Student: The target is a HipA-like protein from Saprospira grandis: MRKATVLFKGEEAADIWQEKDGSFGFRYRDAWFADPLRPSIIFRMPKSQQEYRSEHLFAYFFSILPEGGFRKRLCRDLKIDEDDDFGLLLRLAVEDATGAITLKDVEDV

The starting nanobody is: EVQLVESGGGLVQAGESLRLSCAASGSSGPFTDVGWYRQPPGKQREGVAAIFLRRLIMYAESVKGRFAISKANAKNTVYLQMNSLRPEDTAVYYCKVVLLGVDYWGQGTQVTVSS

Predicted starting complex, target first:
């Protein structure tokens, strides 16, 4: 299982992970979920539900990844399988970036 | 809803330069990805230049060293500087942005490079 913490503007808001069977989970942290002043950080995964499951990487995270020839070359250079959406996400999104949503504490359990 | 308006296309001679602009409106948040894609006559759309995750800049091998992508955040505008144009750069050029997990595309601007 590969897992990361999802940060919103630097604050820990959720966890995202891939199960051994290749399916995905996303779960708002309890404190974030319970606090009505904390936003739904992803439009299509609002806080009306604390946990989301999918056979495929959630659309928000998939849509920000390189595609086509860009993806092919990047995955070759990084030695990541082109079909490993989550592996590519973890490599690219764990940065000191100014974006609203970032990842940290990448784990393989 | 995000609207993208491309401009700066046209007919030029080989070796000349063009600068494409893509102005975004209707947005209240920063774009995660921005990029330029092109569709040559009779071919599939291909990536030209993109900025992924606001920091990773990539170019197609065929344009590296000749084209430069940039953006002006204050103007909510993405640019493509195209230098040393060649006839094979002839295509419809499309701007793409990603906002909150949704792709938005412009209608395209024609670039024609004559020999």
């Amino acid at each position: 299982m590969r897992k990361a913490t999802v940060l919103f503007k630097g604050e820990e808001a959720a966890d995202i992970w891939q199960e051994k069977d290749g399916s995905f989970g996303f779960r708002y942290r309890d404190a974030w979920f319970a606090d009505p002043l904390r936003p739904s950080i992803i439009f299509r995964m609002p806080k009306s539900q604390q946990e989301y499951r999918s056979e495929h990487l959630f659309a928000y995270f998939f849509s920000i990844l390189p595609e086509g020839g860009f993806r092919k070359r990047l995955c070759r250079d990084l030695k990541i399988d082109e079909d490993d959406d989550f592996g590519l996400l973890l490599r690219l999104a764990v940065e000191d970036a100014t974006g609203a949503i970032t990842l940290k504490d990448v784990e393989d359990v | 809803e995000v609207q993208l308006v491309e401009s700066g296309g046209g007919l030029v001679q080989a070796g000349e330069s063009l600068r494409l602009s893509c102005a975004a409106s209707g947005s209240s948040g920063p774009f995660t990805d921005v990029g330029w894609y092109r569709q040559p006559p009779g071919k599939q759309r291909e990536g030209v230049a993109a900025i992924f995750l606001r920091r990773l800049i990539m170019y197609a091998e065929s344009v590296k060293g000749r084209f430069a992508i940039s953006k002006a955040n204050a103007k909510n505008t993405v640019y493509l500087q195209m230098n040393s144009l060649r006839p094979e750069d002839t295509a419809v050029y499309y701007c793409k942005v990603v906002l909150l997990g949704v792709d938005y595309w412009g209608q395209g601007t024609q670039v024609t490079v004559s020999s």

The structures here are computed rather than measured, so every effect on binding is a prediction.

Numbering sequentially along each chain, would a variant with R55Y and V102R bind the target less well than the starting design?

Tutor: Yes, it is predicted to bind far less well. The binder's Arg55, in CDR2, forms a salt bridge with the target's Glu95, while Val102 in CDR3 only grazes the target's Ser63. The variant has no reliable modelled placement, and neither change can be blamed alone. The starting design remains the running best.

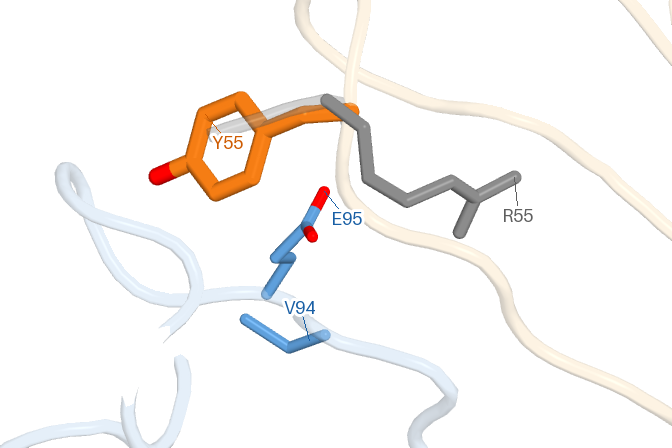
R55Y is shown near the target's Val94 and Glu95, with the old side chain gray, the new one orange and target residues blue. These views use one predicted model apiece and draw its polar contacts as dashes; only those that persist from model to model count as bonds in the text.

Student: Should I expect G101S to boost binding?

Tutor: No, expect a steep decline. Gly101 in CDR3 hydrogen-bonds through its backbone to the target's Ser63, on a helix. With serine there, the binding position becomes uncertain. Glycine permits backbone shapes that other residues find costly, which may matter in this version of the loop.

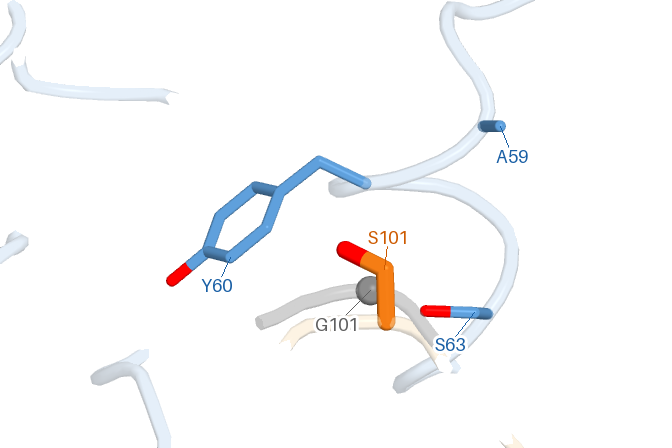
G101S is shown with the target's Ala59, Tyr60 and Ser63.

Student: Assuming the G101A variant were built, would it beat the running best at binding?

Tutor: Probably not; it would fall far short. Alanine adds only a methyl group, yet no convincing complex emerges here either. Serine's hydroxyl is therefore unlikely to be the whole problem. In this design, the loop seems sensitive to even a small side chain.

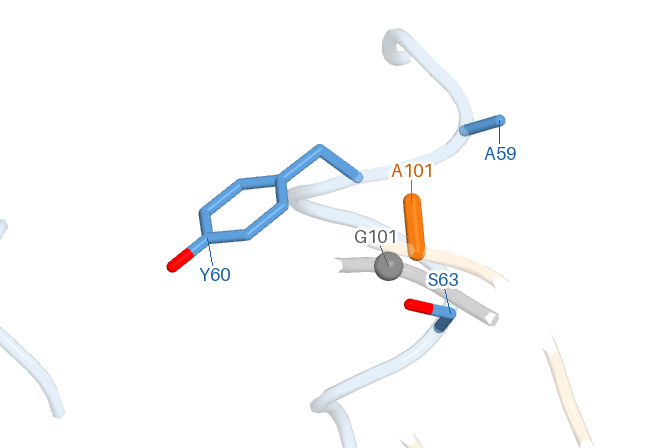
G101A is shown with the target's Ala59, Tyr60 and Ser63.

Student: What is the expected affinity change for D33E with R55A?

Tutor: A large predicted decrease. Asp33 in CDR1 rests against the target's Ile64, and glutamate keeps a negative charge near that hydrophobic residue while lengthening the side chain. Alanine at 55 cannot pair with the target's Glu95. Either could matter, but the modelled arrangement is too uncertain to tell.

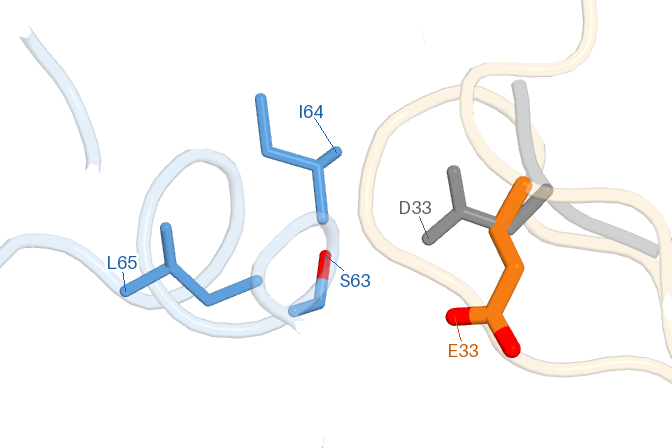
D33E is shown with the target's Ser63, Ile64 and Leu65.

Student: Would the variant with D33N and V98T bind less well than the running best?

Tutor: No, it is predicted to bind better. Where Asp33 only lies against the target's Ile64, Asn33 hydrogen-bonds to that residue's backbone. In CDR3, Thr98 makes lighter contact with the target's Ser63 than valine does. Asparagine sheds a charge and can donate a hydrogen bond, a plausible source of the gain, though the changes are not separated. Both carry forward into the new running best.

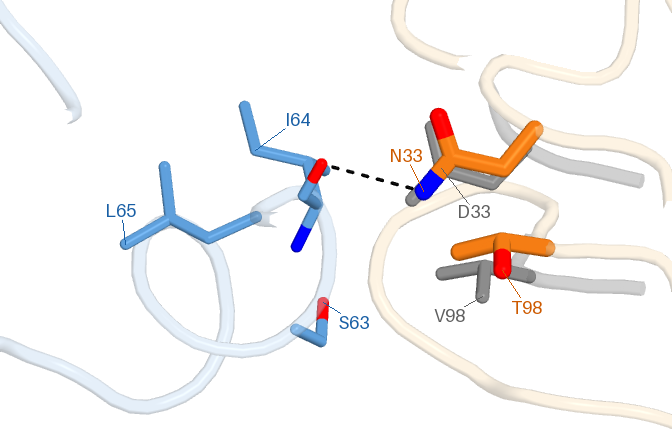
D33N and V98T are shown with the target's Ser63, Ile64 and Leu65.

Student: Should I expect M58N to boost binding?

Tutor: No, expect a sharp drop, with no dependable binding position. Met58 in CDR2 lies against the target's Phe70 and Leu74, a hydrophobic patch on a helix. Asparagine is shorter and polar, so it probably covers that patch poorly.

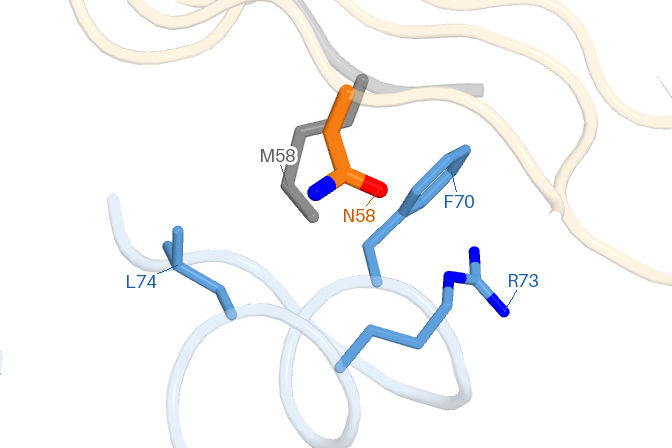
M58N is shown with the target's Phe70, Arg73 and Leu74.

Student: If a variant with K96R and G101S were built, would it beat the running best?

Tutor: Probably not; it would fall short. Arg96 in CDR3 keeps the salt bridge that lysine makes with the target's Glu67. Ser101 trades glycine's backbone bond to the target's Ser63 for contact with its Tyr60, including a hydrogen bond to that backbone. These contacts look reasonable and do not explain the decline.

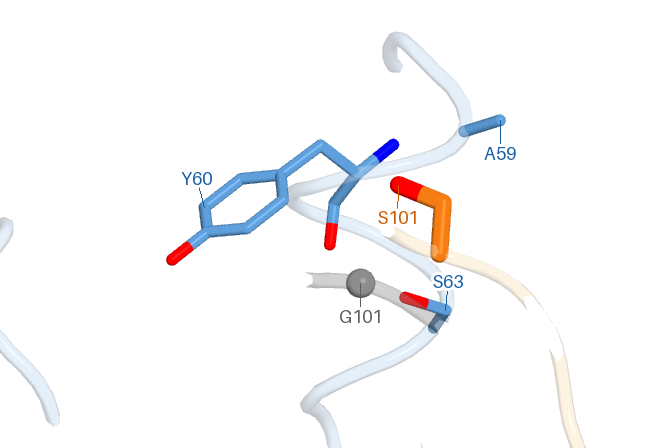
G101S is shown with the target's Ala59, Tyr60 and Ser63.

Student: What is the expected affinity change for F52M with R55N?

Tutor: A large decrease is predicted. Phe52 in CDR2 sits against the target's Pro66 and Phe70, and in the running best Arg55 hydrogen-bonds to the backbone of the target's Leu92. Methionine lacks the flat ring and asparagine has less reach. The variant cannot be placed with confidence, and either loss might be responsible.

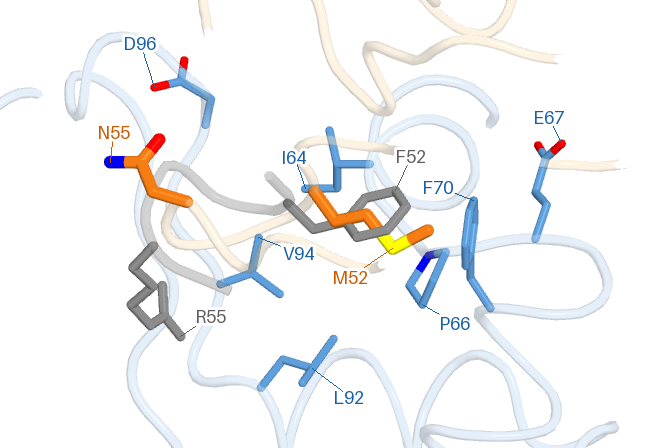
F52M and R55N are shown with target residues including Pro66, Phe70 and Leu92.

Student: Would the variant with L100D and D103K bind less well than the running best?

Tutor: No, about as well, by prediction. Both positions are in CDR3. Asp100 brushes the target's Tyr60 just as leucine does. Asp103 hardly reaches the target's Ser63, whereas Lys103 rests on it and forms a salt bridge with the target's Glu67. That brings no net gain, perhaps because the binder's Lys96 already pairs with this glutamate. Neither change is kept.

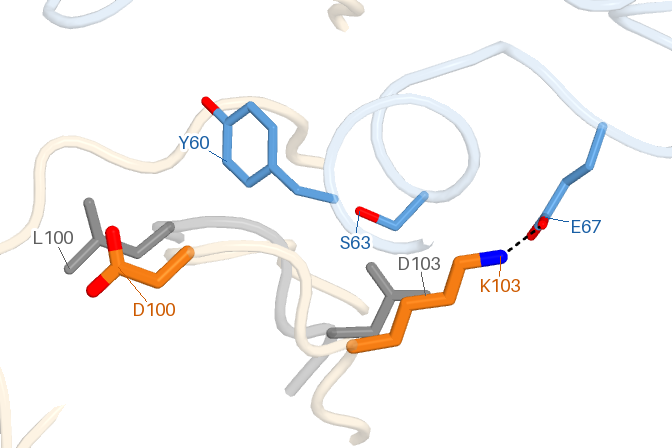
L100D and D103K are shown with the target's Tyr60, Ser63 and Glu67.

Student: Should I expect F52P to boost binding?

Tutor: No, expect a severe decline, with no credible complex. Proline removes the aromatic ring that meets the target's Pro66 and Phe70, and it also constrains the backbone. Lost packing, a distorted CDR2 or both could account for the result.

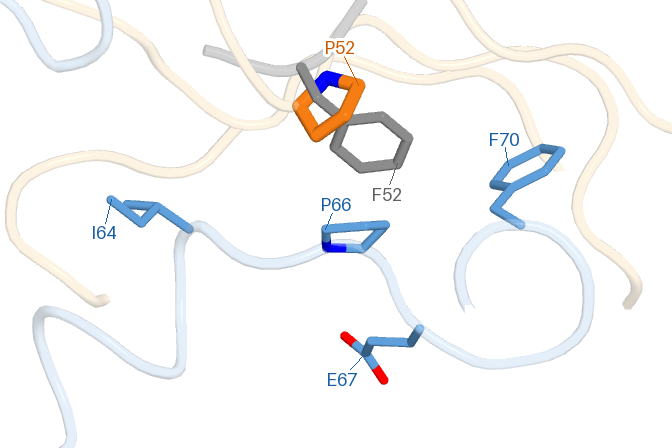
F52P is shown with the target's Ile64, Pro66, Glu67 and Phe70.

Student: Assuming a variant with R55Y alone were built, would it beat the running best?

Tutor: Most likely, yes. Tyr55 keeps arginine's hydrogen bond to the backbone of the target's Leu92 and adds contact with its Ala97. Elsewhere, the binder's Tyr37, Leu53 and Leu56 gain packing against the target's Glu67, Ala93 and Leu92, respectively. A ring bearing a hydrogen-bond donor seems to suit this site, and the variant becomes the running best. The earlier decline with R55Y may reflect its partner V102R or the different background.

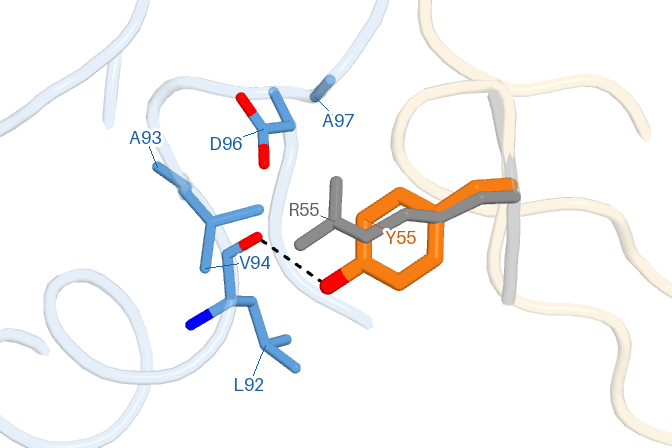
R55Y is shown with target residues including Leu92, Ala93 and Ala97.

Student: What is the expected affinity change for L53M, M58L, L100D and G101A together?

Tutor: A predicted increase. In CDR2, Met53 keeps leucine's contacts with the target's Ile64, Leu92 and Ala93, while Leu58 holds on to the target's Phe70 and Leu74 and adds Pro66. In CDR3, position 100 goes from skimming the target's Tyr60 to resting on its Phe43, and Ala101 lies against the target's Ala59 in place of glycine's bond to Ser63.

The binder's Thr32 also gains contact with the target's Tyr60, and Phe52 with its Leu65. Meanwhile Asn33 loses its bond to the target's Ile64, and Leu56 leaves the target's Leu74. Broader hydrophobic packing may explain the gain, but no single change earns the credit. All four join the running best, so alanine at 101 is acceptable in this setting.

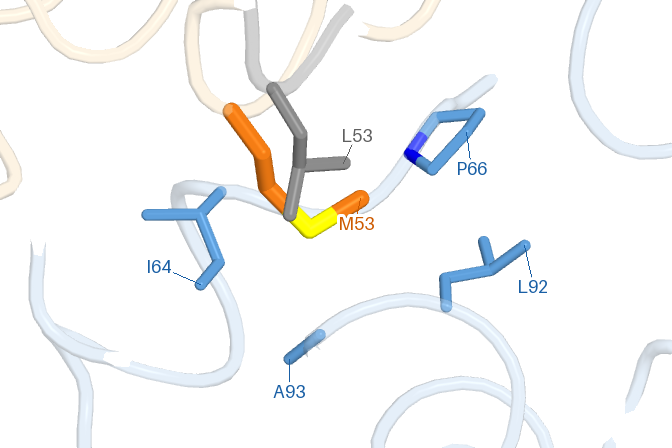
L53M is shown with the target's Ile64, Pro66, Leu92 and Ala93.

Student: Would the Y59N variant bind less well than the running best?

Tutor: No, it is expected to bind about as well. Tyr59 in CDR2 has only glancing contact with the target's Phe70 and Arg73. Asn59 hydrogen-bonds to Arg73 through its own backbone, which needs no particular side chain. The ring seems to contribute little, and the change is not kept.

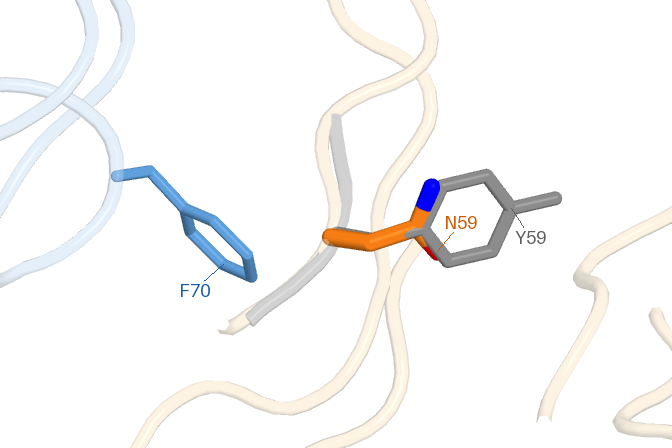
Y59N is shown with the target's Phe70.

Student: Should I expect T32V with R54H to boost binding?

Tutor: No, expect no change. Val32 in CDR1 keeps threonine's contact with the target's Ile64 but loses Tyr60. Arg54 in CDR2 bonds to the backbone of the target's Thr98 and rests on its Ala100, whereas histidine only skims that loop. The binder's Asn33 regains its bond to the target's Ile64, so gains and losses may cancel. The running best stands.

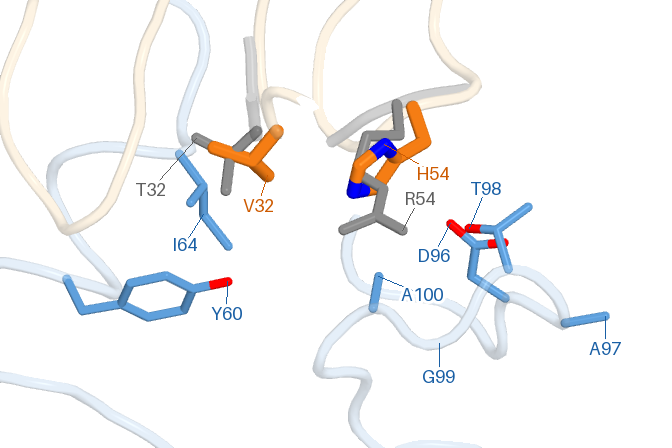
T32V and R54H are shown with target residues including Tyr60, Ile64, Thr98 and Ala100.

Student: If a variant with F52T and K96L were built, would it beat the running best?

Tutor: Probably not; it would fall far behind, with no trustworthy placement. Threonine is too small to replace Phe52's ring across the target's Leu65, Pro66 and Phe70, and leucine cannot reproduce Lys96's salt bridge with the target's Glu67. Both losses are plausible causes, and their shares are unknown.

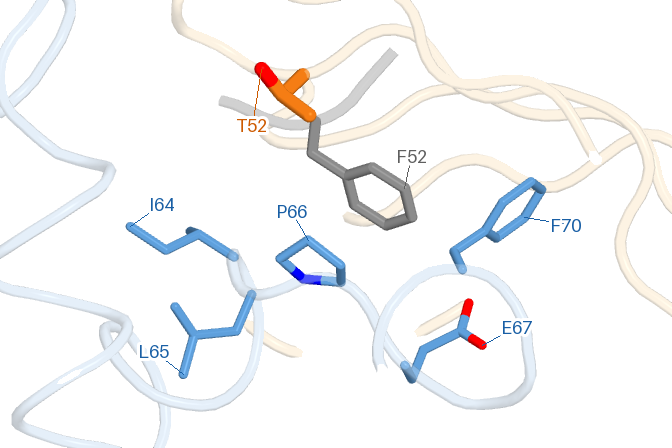
F52T is shown with the variant laid onto the earlier design's pose, beside the target's Ile64, Leu65, Pro66, Glu67 and Phe70.

Student: What is the expected affinity change for D100E?

Tutor: None to speak of is predicted. Glutamate rests on the target's Phe43 just as aspartate does, with the same charge and a little more length. This CDR3 position seems not to need an exact fit. Asp100 stays.

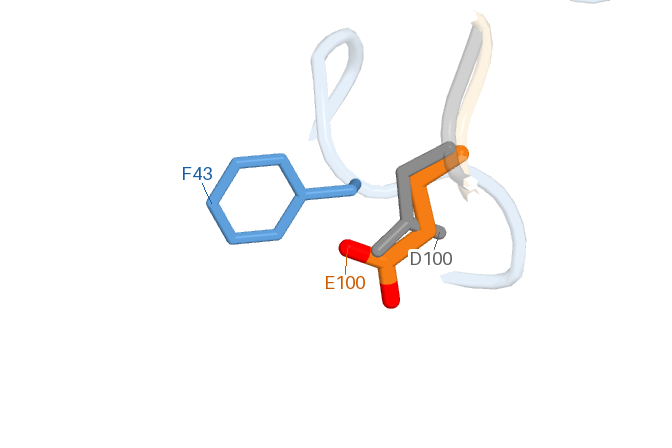
D100E is shown with the target's Phe43.

Student: Would the variant with Y55F and T98I bind less well than the running best?

Tutor: Yes, less well, according to the prediction. Phe55 still lies against the target's Glu95 but, lacking the hydroxyl, loses the hydrogen bond to the backbone of its Leu92. Ile98 presses more closely on the target's Ser63 than threonine does, and Asn33 recovers its bond to the target's Ile64. The missing hydroxyl is a likely cause, though the bulkier Ile98 could contribute.

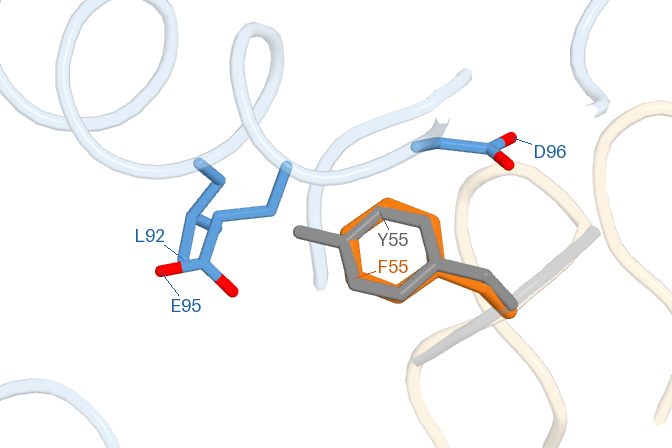
Y55F is shown with the target's Leu92, Glu95 and Asp96.

Student: Should I expect L58N with Y59N to boost binding?

Tutor: No, expect a large decline. Asn58 still meets the target's Phe70 and hydrogen-bonds to its Arg73, but gives up leucine's contacts with Pro66 and Leu74. Asn59 only grazes that arginine. The binder's Phe52 also loses the target's Leu65, although Asn33 regains its bond to the target's Ile64. Since Y59N alone is neutral and M58N is also damaging, asparagine at 58 is the likely cause. New hydrogen bonds apparently cannot replace this hydrophobic packing.

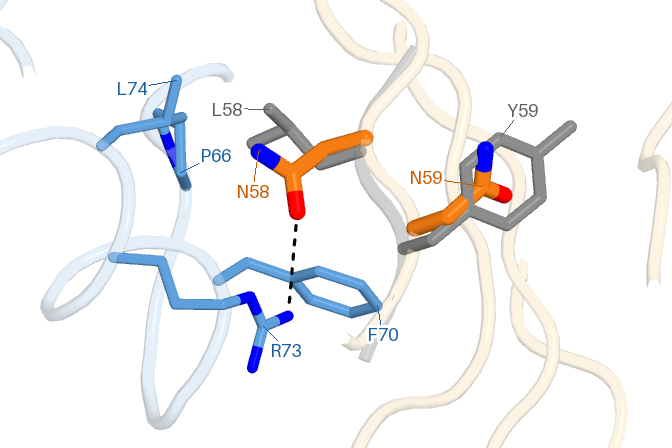
L58N and Y59N are shown with the target's Pro66, Phe70, Arg73 and Leu74.

Student: Assuming the R54G variant were built, would it beat the running best?

Tutor: Probably not; they'd be even. Glycine gives up arginine's bond to the backbone of the target's Thr98 and its contact with the target's Ala100, leaving only a faint touch on that loop. As with histidine, the loss seems to cost little, so a visible hydrogen bond need not be an important one. Arg54 stays.

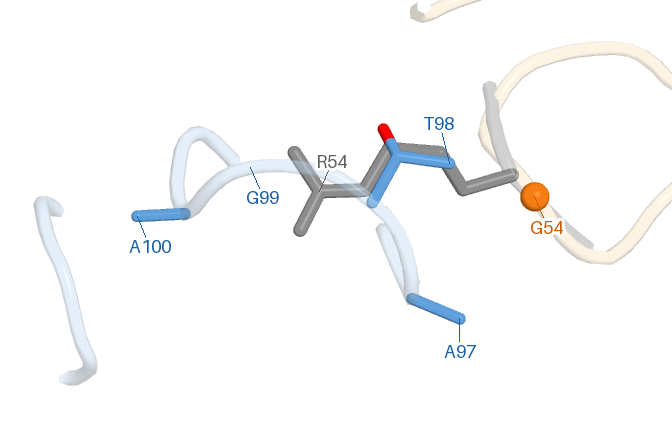
R54G is shown with the target's Ala97, Thr98, Gly99 and Ala100.

Student: Which design is best overall?

Tutor: The one carrying D33N, L53M, R55Y, M58L, V98T, L100D and G101A. It has a confidently modelled interface and is predicted to bind far better than the starting design.

Its sequence is: EVQLVESGGGLVQAGESLRLSCAASGSSGPFTNVGWYRQPPGKQREGVAAIFMRYLILYAESVKGRFAISKANAKNTVYLQMNSLRPEDTAVYYCKVTLDAVDYWGQGTQVTVSS

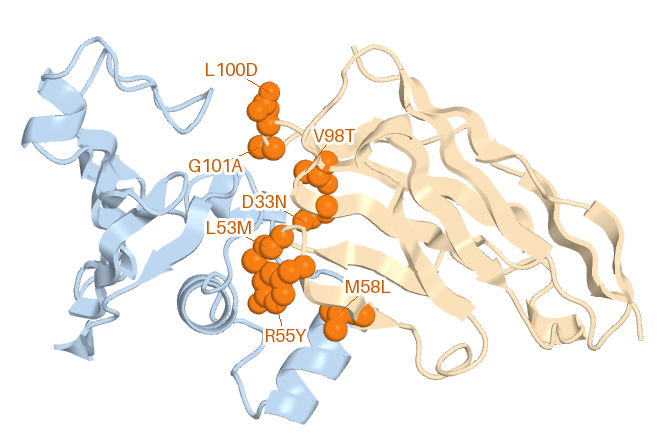
The whole final complex is shown with the target pale blue, the binder pale orange and side chains that differ from the start as orange spheres.

Student: What does this target want from a binder?

Tutor: The predictions favor hydrophobic coverage from CDR2. That means phenylalanine at 52 against the target's Leu65, Pro66 and Phe70, leucine or methionine at 58 against its Phe70 and Leu74, and methionine or leucine at 53 against its Ile64, Leu92 and Ala93. At 55 they favor tyrosine, which both packs and bonds to the backbone of the target's Leu92.

Around that core, the favored design has neutral Asn33 bonding to the backbone of the target's Ser63, Lys96 and Tyr37 engaging its Glu67, and Glu61 pairing with its Arg73, though none of these is tested alone. Binder positions 54, 59 and 100 look tolerant, while 101 takes glycine or alanine depending on the rest of the design.

The predictions argue against putting polar asparagine at 58, removing the ring at 52 or using serine at 101. They also give little reason to add a salt bridge or hydrogen bond for its own sake, especially at the expense of hydrophobic packing.